# Tuning a minibinder against an Ig-like domain

A tryptophan sits on a β-strand of the target, an Ig-like domain-containing protein from unclassified Candidatus Rokubacteria, amid valines, prolines and arginines. An 86-residue minibinder was mutated against this surface. Every structure and binding outcome here came from computation, not experiment.

Target sequence: MGRSGRALGLVALGLLALGAPAGAGAAEPVRCASIKTVRVSDLGMTPSPLPQGEAVQRWVAKLEVAGSGECAVRLRVREGARPASVELVWTLRPGLNVIPIPGAPGFRVAAGTPCFHVAADLRGGARPLDGPRFCAKRQSGSPPAFTLE

Starting binder: MSEEVEEAVMDALFEAMEELMELLERNGKESATVTIRFPSGRRIFRFRLEARKEGDLLRYRVEFLSSEEVEEPPEEEVTVRYEIEE

Predicted starting complex, target first:
């Protein structure tokens, strides 16, 4: 006389007692809480003027940072969604940060008047930092060249 | 940090970034770390620079390590030490 039905009930109860909370980690700290504001006050490229057809070698970004401490952020210069620089991890400090950012390999300024910004993951996902737009201005010459304004 | 010091540090860091990428290419490595010793006046700044190559993506990381004041002004030399990560 087997009584296998009782064993099934006990196993089911034991398994239902534990849920995996793996997806419920909502208590993540605010990213870069020590940083109150970041503004891009200047963006330069090298060479400048940049002769038409030449690659951008480097960017220099000036970031004005207000806050109580430091935070490492991922920075990138972009033209819209198009990356114009390598990604740089930089530890922002309160005050002026002057940041060299190597150009993306082979990046060339597009025809027209493209505009650039600095993106950072200050609050999580990479988003444009506050500041003016920096747009290429064509200088007439032989050959023509570009500067940022 | 003063504007003059920040400009000099920026130039040294950019040069180190270029040299580090050349090192990665020559050695077939995907990442490397160097320490930069940068004297400026009576202070010596130290940074750690990591370069990381992931397919077509290139990432640098710059970490400030220390700033020390010295009694005698050092020679204005940039010293690069290599720490290769596997």
């Amino acid at each position: 006389m087997g009584r296998s039905g009782r064993a099934l009930g006990l196993v089911a109860l034991g398994l239902l007692a534990l849920g995996a909370p793996a997806g419920a980690g909502a208590a993540e700290p605010v990213r870069c809480a020590s940083i109150k504001t970041v503004r891009v006050s200047d963006l330069g490229m090298t060479p400048s003027p940049l002769p038409q057809g030449e690659a951008v070698q480097r960017w220099v970004a000036k970031l004005e940072v207000a806050g109580s401490g430091e935070c490492a952020v991922r920075l990138r210069v972009r033209e819209g969604a198009r990356p114009a620089s390598v990604e740089l991890v930089w530890t922002l400090r309160p005050g002026l940060n002057v940041i060299p950012i190597p150009g993306a390999p082979g990046f060339r300024v597009a025809a027209g008047t493209p505009c650039f910004h600095v993106a950072a993951d200050l609050r999580g996902g990479a988003r444009p930092l506050d500041g003016p737009r920096f747009c290429a201005k064509r200088q007439s010459g032989s050959p023509p060249a570009f500067t940022l304004e | 940090m003063s504007e003059e010091v920040e400009e000099a540090v920026m130039d040294a860091l950019f040069e180190a970034m270029e040299e580090l990428m050349e090192l990665l290419e020559r050695n077939g490595k995907e990442s490397a770390t160097v320490t930069i010793r940068f004297p400026s006046g009576r202070r010596i700044f130290r940074f750690r620079l990591e370069a990381r190559k992931e397919g077509d993506l290139l990432r640098y990381r710059v970490e400030f390590l220390s700033s020390e004041e010295v009694e005698e002004p050092p020679e204005e030399e940039v010293t690069v030490r290599y720490e290769i990560e596997e």

In the starting model, the binder's third strand paired with the target's through backbone hydrogen bonds to Glu87 and Val89. Its first helix lay against the target's Trp90, Val98, Pro100 and Pro102. Each variant was built on the best design so far, called the working design, and compared with it. Mutated residues always belong to the binder.

## 1. Arg61 to Met and Val62 to Phe

With Arg61 changed to Met and Val62 to Phe, predicted binding was greatly diminished. On the third strand, Arg61 had rested on the target's Val89, while Val62 hydrogen-bonded to that residue's backbone and touched Trp90. The variant had no reliable pose. Phenylalanine may have crowded the paired strands, though either mutation could have been responsible. The starting binder remained the working design.

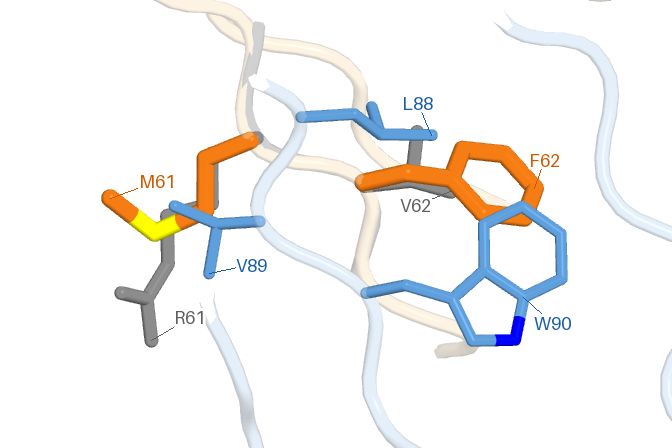
Arg61 to Met and Val62 to Phe, overlaid on the earlier pose near Leu88, Val89 and Trp90, with old side chains gray, new ones orange and target residues blue. Here and below, any dashes link polar atoms that lie close in one sampled model; the text goes by what most predictions agree on, which may be fewer bonds.

## 2. Met10 to Leu and Leu58 to Lys

Carrying Met10 to Leu and Leu58 to Lys, the binder was predicted to underperform the working design badly. Helix residue Met10 had contacted the target's Val60 and Pro100, and strand residue Leu58 had covered Val86. The mutations put a branched side chain at one nonpolar contact and a charge at the other, but with no dependable model their effects could not be separated. Both were dropped.

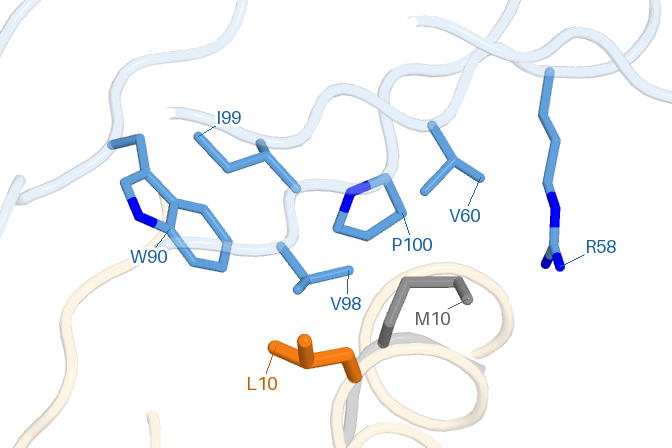
Met10 to Leu, overlaid on the earlier pose near the target's Val60, Val98 and Pro100.

## 3. Phe14 to Trp and Leu58 to Ala

For predicted binding, Phe14 to Trp with Leu58 to Ala was strongly detrimental. The ring of Phe14, on the first helix, had lain against the target's Arg58, Pro100 and Pro102. Tryptophan may have been too large there, and alanine too short to cover Val86. The variant could not be placed with confidence and was discarded.

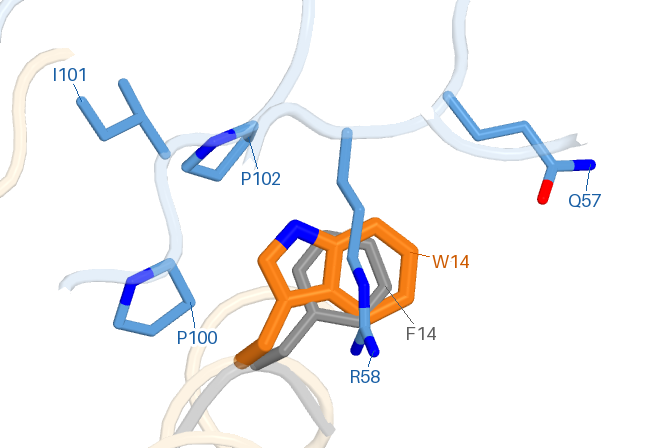
Phe14 to Trp, overlaid on the earlier pose near the target's Arg58, Pro100 and Pro102.

## 4. Phe14 to Ile and Arg59 to Glu

The computed effect of Phe14 to Ile with Arg59 to Glu was negative. Strand residue Arg59 had formed a salt bridge with the target's Glu87 and touched Val89, although it also sat near the like-charged Arg74. Glutamate would reverse both charge relationships, while isoleucine removed the ring at position 14. No trustworthy pose emerged, and neither mutation was kept.

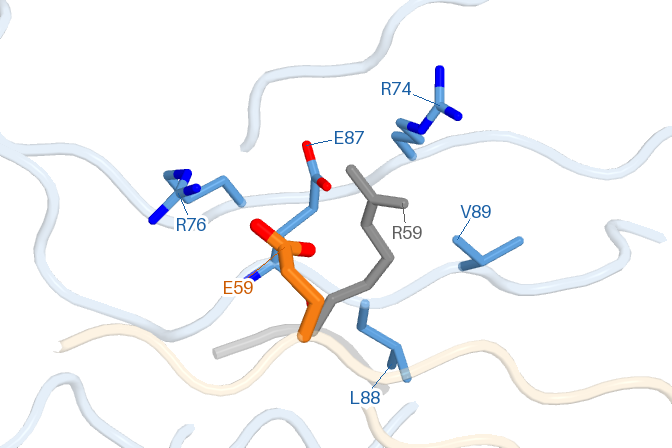
Arg59 to Glu, overlaid on the earlier pose near the target's Arg74, Glu87 and Val89.

## 5. Phe14 to Ile and Arg59 to Val

Introduced into the working design, Phe14 to Ile and Arg59 to Val produced a predicted loss in binding. The pose was again uncertain. Uncharged valine could not repel the target's Glu87, so the shared cause may have been the missing ring, the missing salt bridge or both. The working design stood.

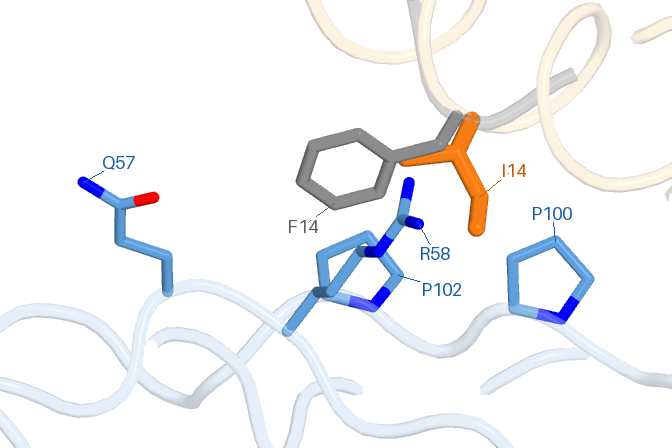
Phe14 to Ile, overlaid on the earlier pose near the target's Arg58, Pro100 and Pro102.

## 6. Phe14 to Leu and Tyr60 to Asn

With Phe14 changed to Leu and Tyr60 to Asn, modelled binding fell sharply. Tyr60 had hydrogen-bonded through its backbone to the target's Glu87 and Val89, with its side chain against Val86 and Pro102. Aromatic rings pack well on proline, and losing both rings beside Pro102 plausibly explained the lack of a convincing pose. The pair was rejected.

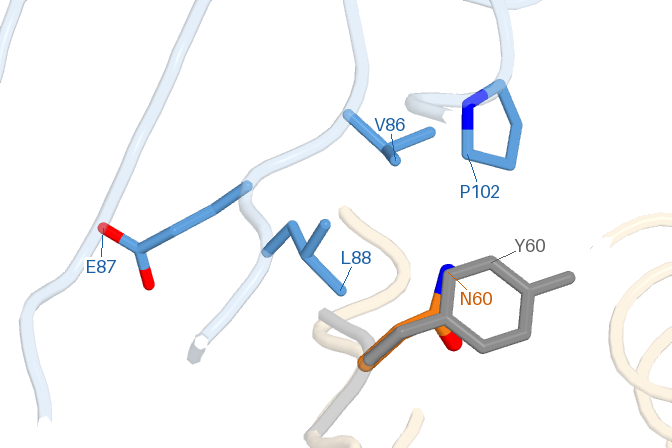
Tyr60 to Asn, overlaid on the earlier pose near the target's Val86, Glu87 and Pro102.

## 7. Leu13 to Ile and Phe14 to Met

A binder with Leu13 to Ile and Phe14 to Met was predicted to fall far short of the working design. Leu13 had leaned on the target's Trp90. Both replacements were hydrophobic, yet no credible complex formed, suggesting that shape mattered too: isoleucine branches close to the helix backbone, and methionine lacks a flat face. Neither was retained.

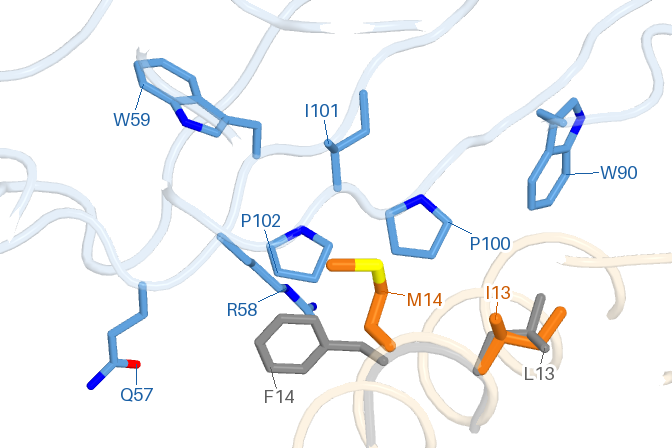
Leu13 to Ile and Phe14 to Met, overlaid on the earlier pose near the target's Arg58, Trp90, Pro100 and Pro102.

## 8. Phe14 to Asn and Arg59 to Lys

For binding to the target, Phe14 to Asn with Arg59 to Lys was computed to be very harmful. Lysine kept the positive charge that had paired with the target's Glu87, so suspicion fell on the small, polar asparagine replacing a ring beside the prolines. Without a reliable pose this remained an inference, and the variant was set aside.

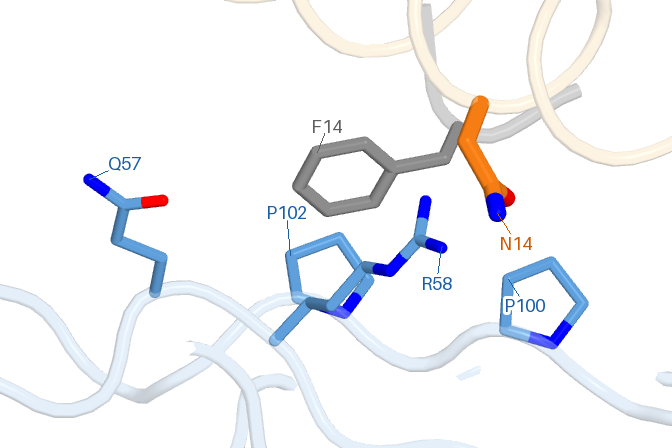
Phe14 to Asn, overlaid on the earlier pose near the target's Arg58, Pro100 and Pro102.

## 9. Glu18 to Met and Phe64 to Leu

The effect of Glu18 to Met with Phe64 to Leu on predicted binding was positive. Helix residue Glu18 had made no steady contact, whereas methionine reached the target's Pro102. On the strand, Leu64 touched Arg93 as phenylalanine had, and the pose shifted. Added nonpolar contact or an easier fit at Arg93 could have helped. This variant became the working design.

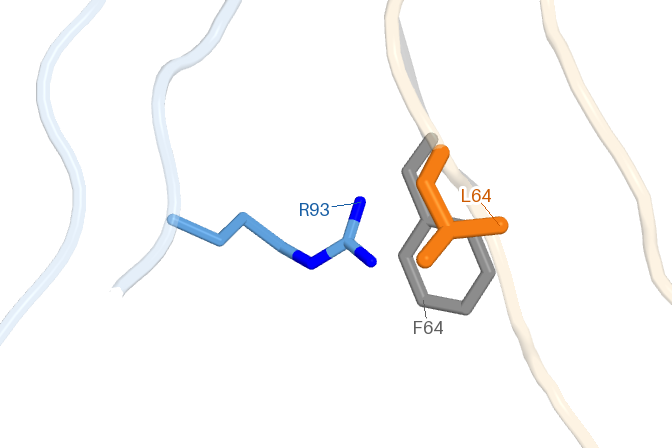
Phe64 to Leu beside the target's Arg93.

## 10. Met10 to Ser

Introduced alone, Met10 to Ser produced a large predicted gain in binding. In the working design, methionine had touched the target's Arg58, Val60, Val98 and Pro100; serine touched only Val98 and Pro100. The binder repositioned, and its Arg59 no longer sat close to the target's Arg74. Since less contact did better, the long side chain had probably kept the helix from settling. Ser10 was carried forward.

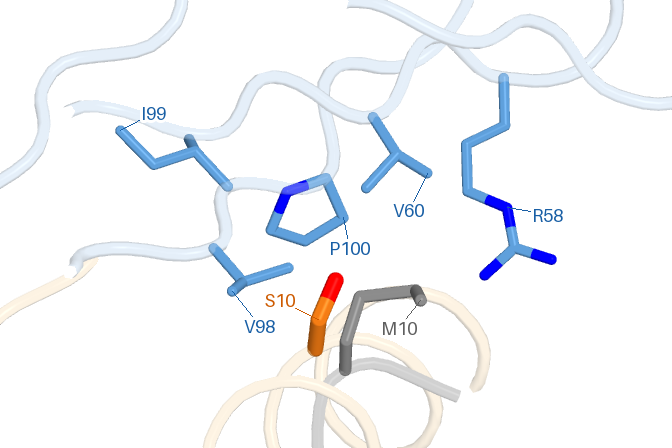
Met10 to Ser near the target's Arg58, Val60, Val98 and Pro100.

## 11. Glu6 to Leu and Phe38 to Ile

With Glu6 changed to Leu and Phe38 to Ile, predicted binding was enhanced. Helix residue Glu6 had touched the target's Val98 and formed a salt bridge with Arg93; leucine gave up the bridge and lay against Leu96 and Val98. Position 38, on the first strand, had no steady target contact before or after.

As the pose moved, the binder's Glu3 and Glu7 reached the target's Lys62, and Leu13 reached Pro100. Glu7 left Val98, while Ser10 and Phe14 left Pro100. Leucine plausibly suited its nonpolar neighbours, but an indirect contribution from Ile38 could not be excluded. Both entered the working design.

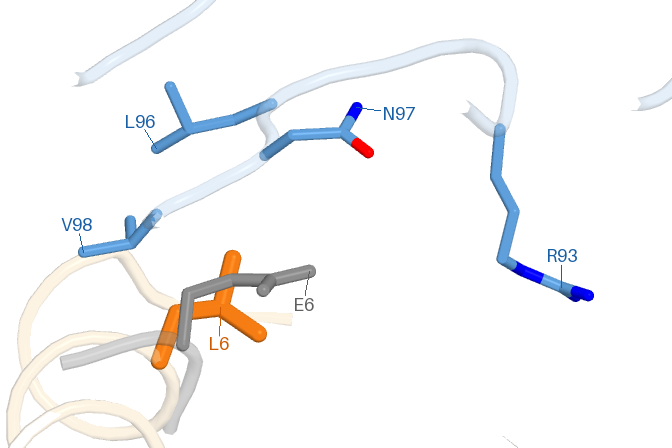
Glu6 to Leu near the target's Arg93, Leu96 and Val98.

## 12. Ala8 to Lys and Glu69 to Pro

Given Ala8 to Lys and Glu69 to Pro, the binder was predicted to perform like the working design. Neither the helix position nor the strand position steadily touched the target in either form, which probably explained the indifference. They were not adopted.

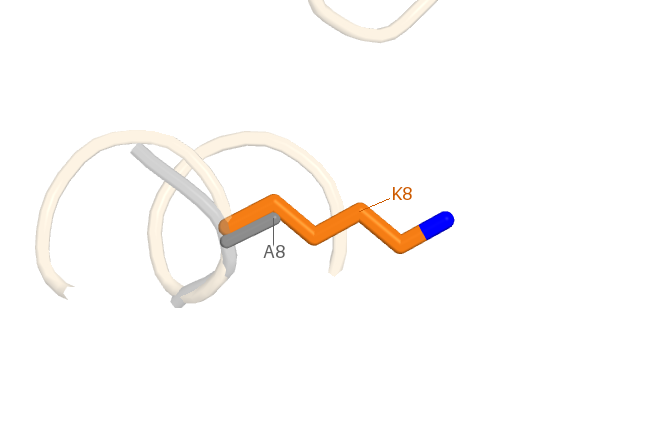
Ala8 to Lys, with no target residue close enough to draw.

## 13. Met18 to Ile

For predicted binding, Met18 to Ile was neutral. Isoleucine lost methionine's contact with the target's Pro102, suggesting that this contact contributed little by this stage. Met18 stayed.

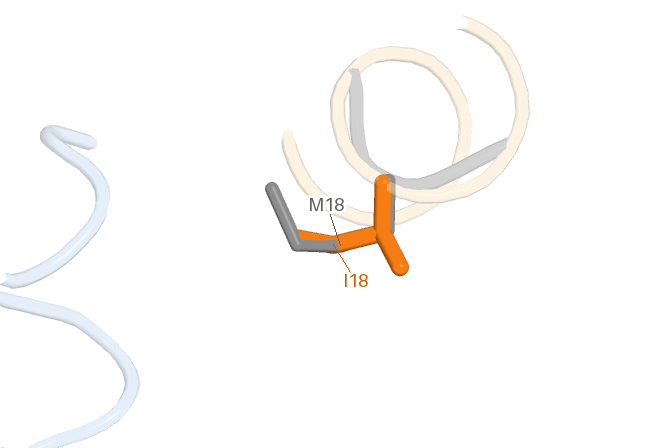
Met18 to Ile, with the old binder overlaid on the new pose and no target residue within drawing range.

## 14. Ser67 to Glu

The modelled effect of Ser67 to Glu on binding was negligible. Neither residue at this third-strand position made steady target contact, so the added charge apparently had no partner. Serine was kept.

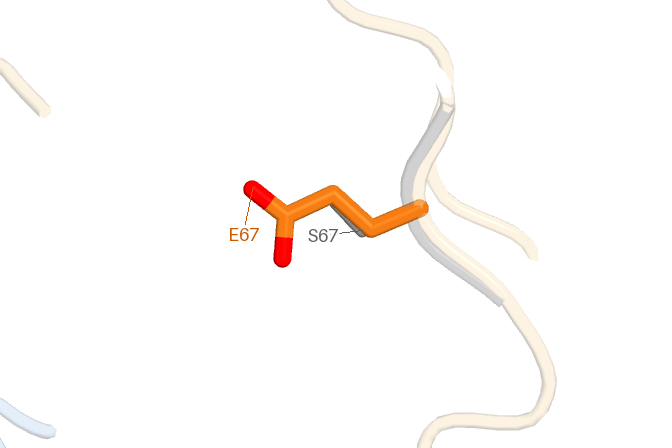
Ser67 to Glu, with no target residue near enough to show.

## 15. Ser10 to Ala and Leu58 to Glu

Introduced together, Ser10 to Ala and Leu58 to Glu produced no net change in predicted binding. Alanine kept serine's contact with the target's Val98 and added Pro100. Leu58 had rested on Val86 and Pro105, whereas glutamate only grazed these and Glu87. Either both changes were minor or they offset each other. The working design was unchanged.

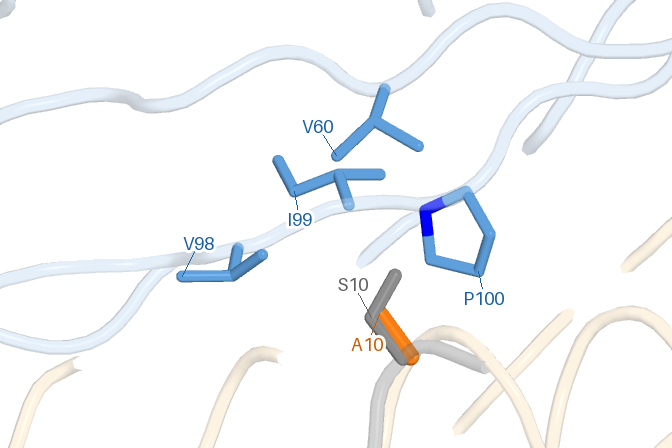
Ser10 to Ala near the target's Val60, Val98 and Pro100.

## 16. Met17 to Leu

With Met17 changed to Leu, predicted binding was preserved. Methionine had reached from the helix to the target's Pro100 and Pro102, but leucine made no steady contact. The pose shifted, and the binder's Val62 also lost touch with Leu88. The contacts did not explain why these losses cost so little. Met17 remained.

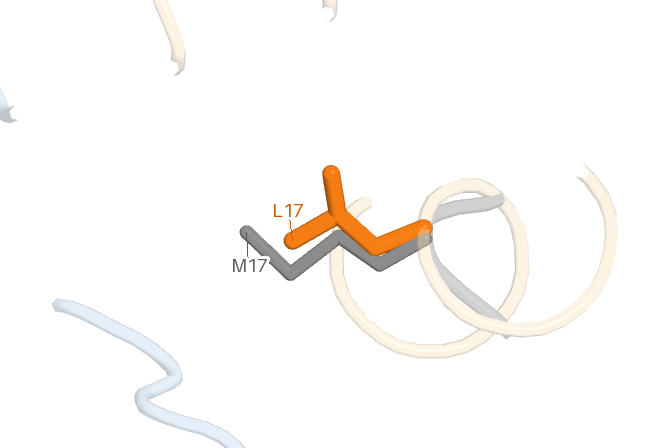
Met17 to Leu, with the old binder overlaid on the new pose and no target residue close enough to draw.

## 17. Arg61 to Tyr

The binder bearing Arg61 to Tyr was predicted to match the working design. Tyrosine lay on the target's Val89 as arginine had, suggesting that this contact needed no charge. In a shifted pose, the binder's Val62 gained a backbone hydrogen bond to Thr91, while Arg59 again approached the target's Arg74; these changes may have cancelled. Arg61 was retained.

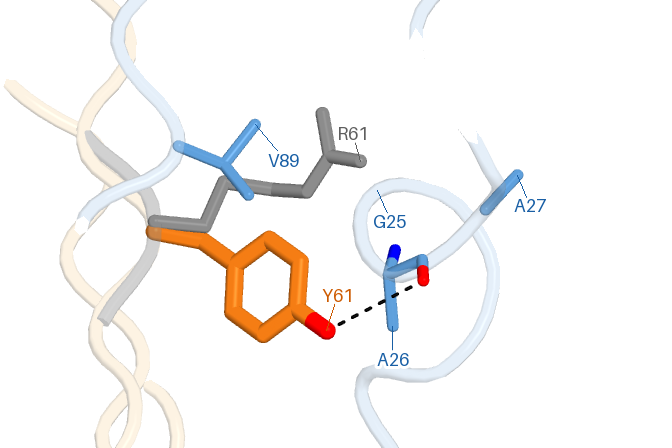
Arg61 to Tyr near the target's Ala26, Ala27 and Val89, with the old binder overlaid on the new pose.

## 18. Ser10 to Ala

For binding to the target, Ser10 to Ala alone was computed to be neutral. Alanine again touched the target's Val98 and Pro100, where serine touched only Val98. Small size, more than the hydroxyl group, therefore seemed to be serine's advantage, and Leu58 to Glu had probably been a minor change in variant 15. Ser10 stayed.

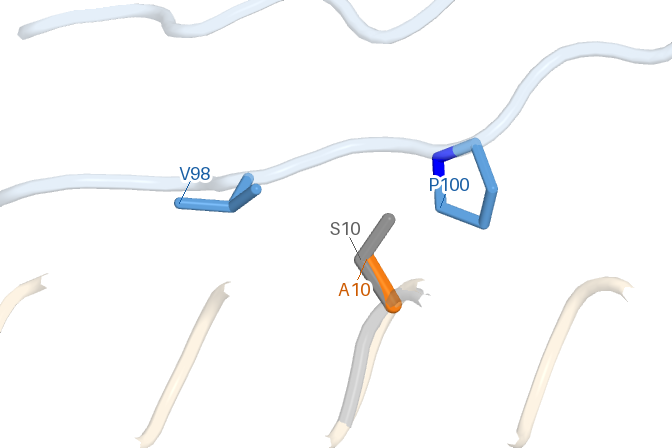
Ser10 to Ala near the target's Val98 and Pro100, with the old binder overlaid on the new pose.

## The resulting design

The best design was variant 11, combining Glu6 to Leu, Met10 to Ser, Glu18 to Met, Phe38 to Ile and Phe64 to Leu. It was predicted to bind far better than the starting binder, with a confidently modelled interface.

Final binder: MSEEVLEAVSDALFEAMMELMELLERNGKESATVTIRIPSGRRIFRFRLEARKEGDLLRYRVELLSSEEVEEPPEEEVTVRYEIEE

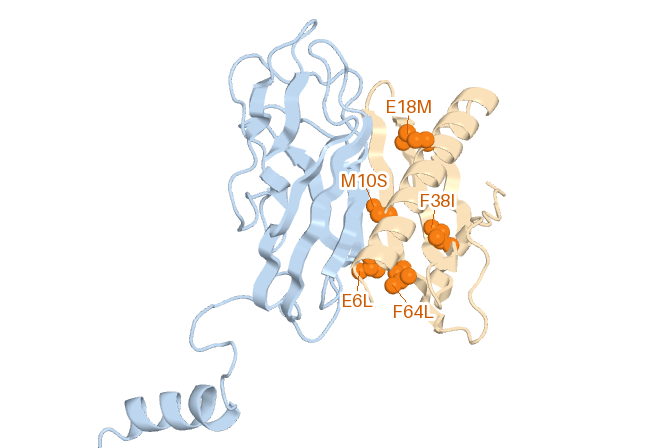
The final complex, with the target pale blue, the binder pale orange and side chains that differ from the start as orange spheres.

## What this target wants

The predictions favored a binder strand paired with the target's Glu87 and Val89 through the backbones of Tyr60 and Val62, with Tyr60's ring against Val86 and Pro102 and the compact Val62 against Leu88 and Trp90. Leu64 served beside the target's Arg93.

On the helix, the clearest preference was for a small residue, serine or alanine, at position 10. The best model also placed Leu6 on the target's Leu96 and Val98, Leu13 on Trp90 and Pro100, and Phe14 on Arg58 and Pro102. The binder's Glu3 and Glu7 formed salt bridges with the target's Lys62, as did Asp11 with Arg58. Positions 17, 18, 58 and 61 tolerated some substitution in the improved design, and changes at 8, 67 and 69 offered nothing.

The predictions argued against a long side chain at position 10 and against replacing Phe14. They also counselled caution with Leu13, Arg59, Tyr60 and Val62, although these four positions and Phe14 were only ever mutated alongside another residue, and only in the starting design.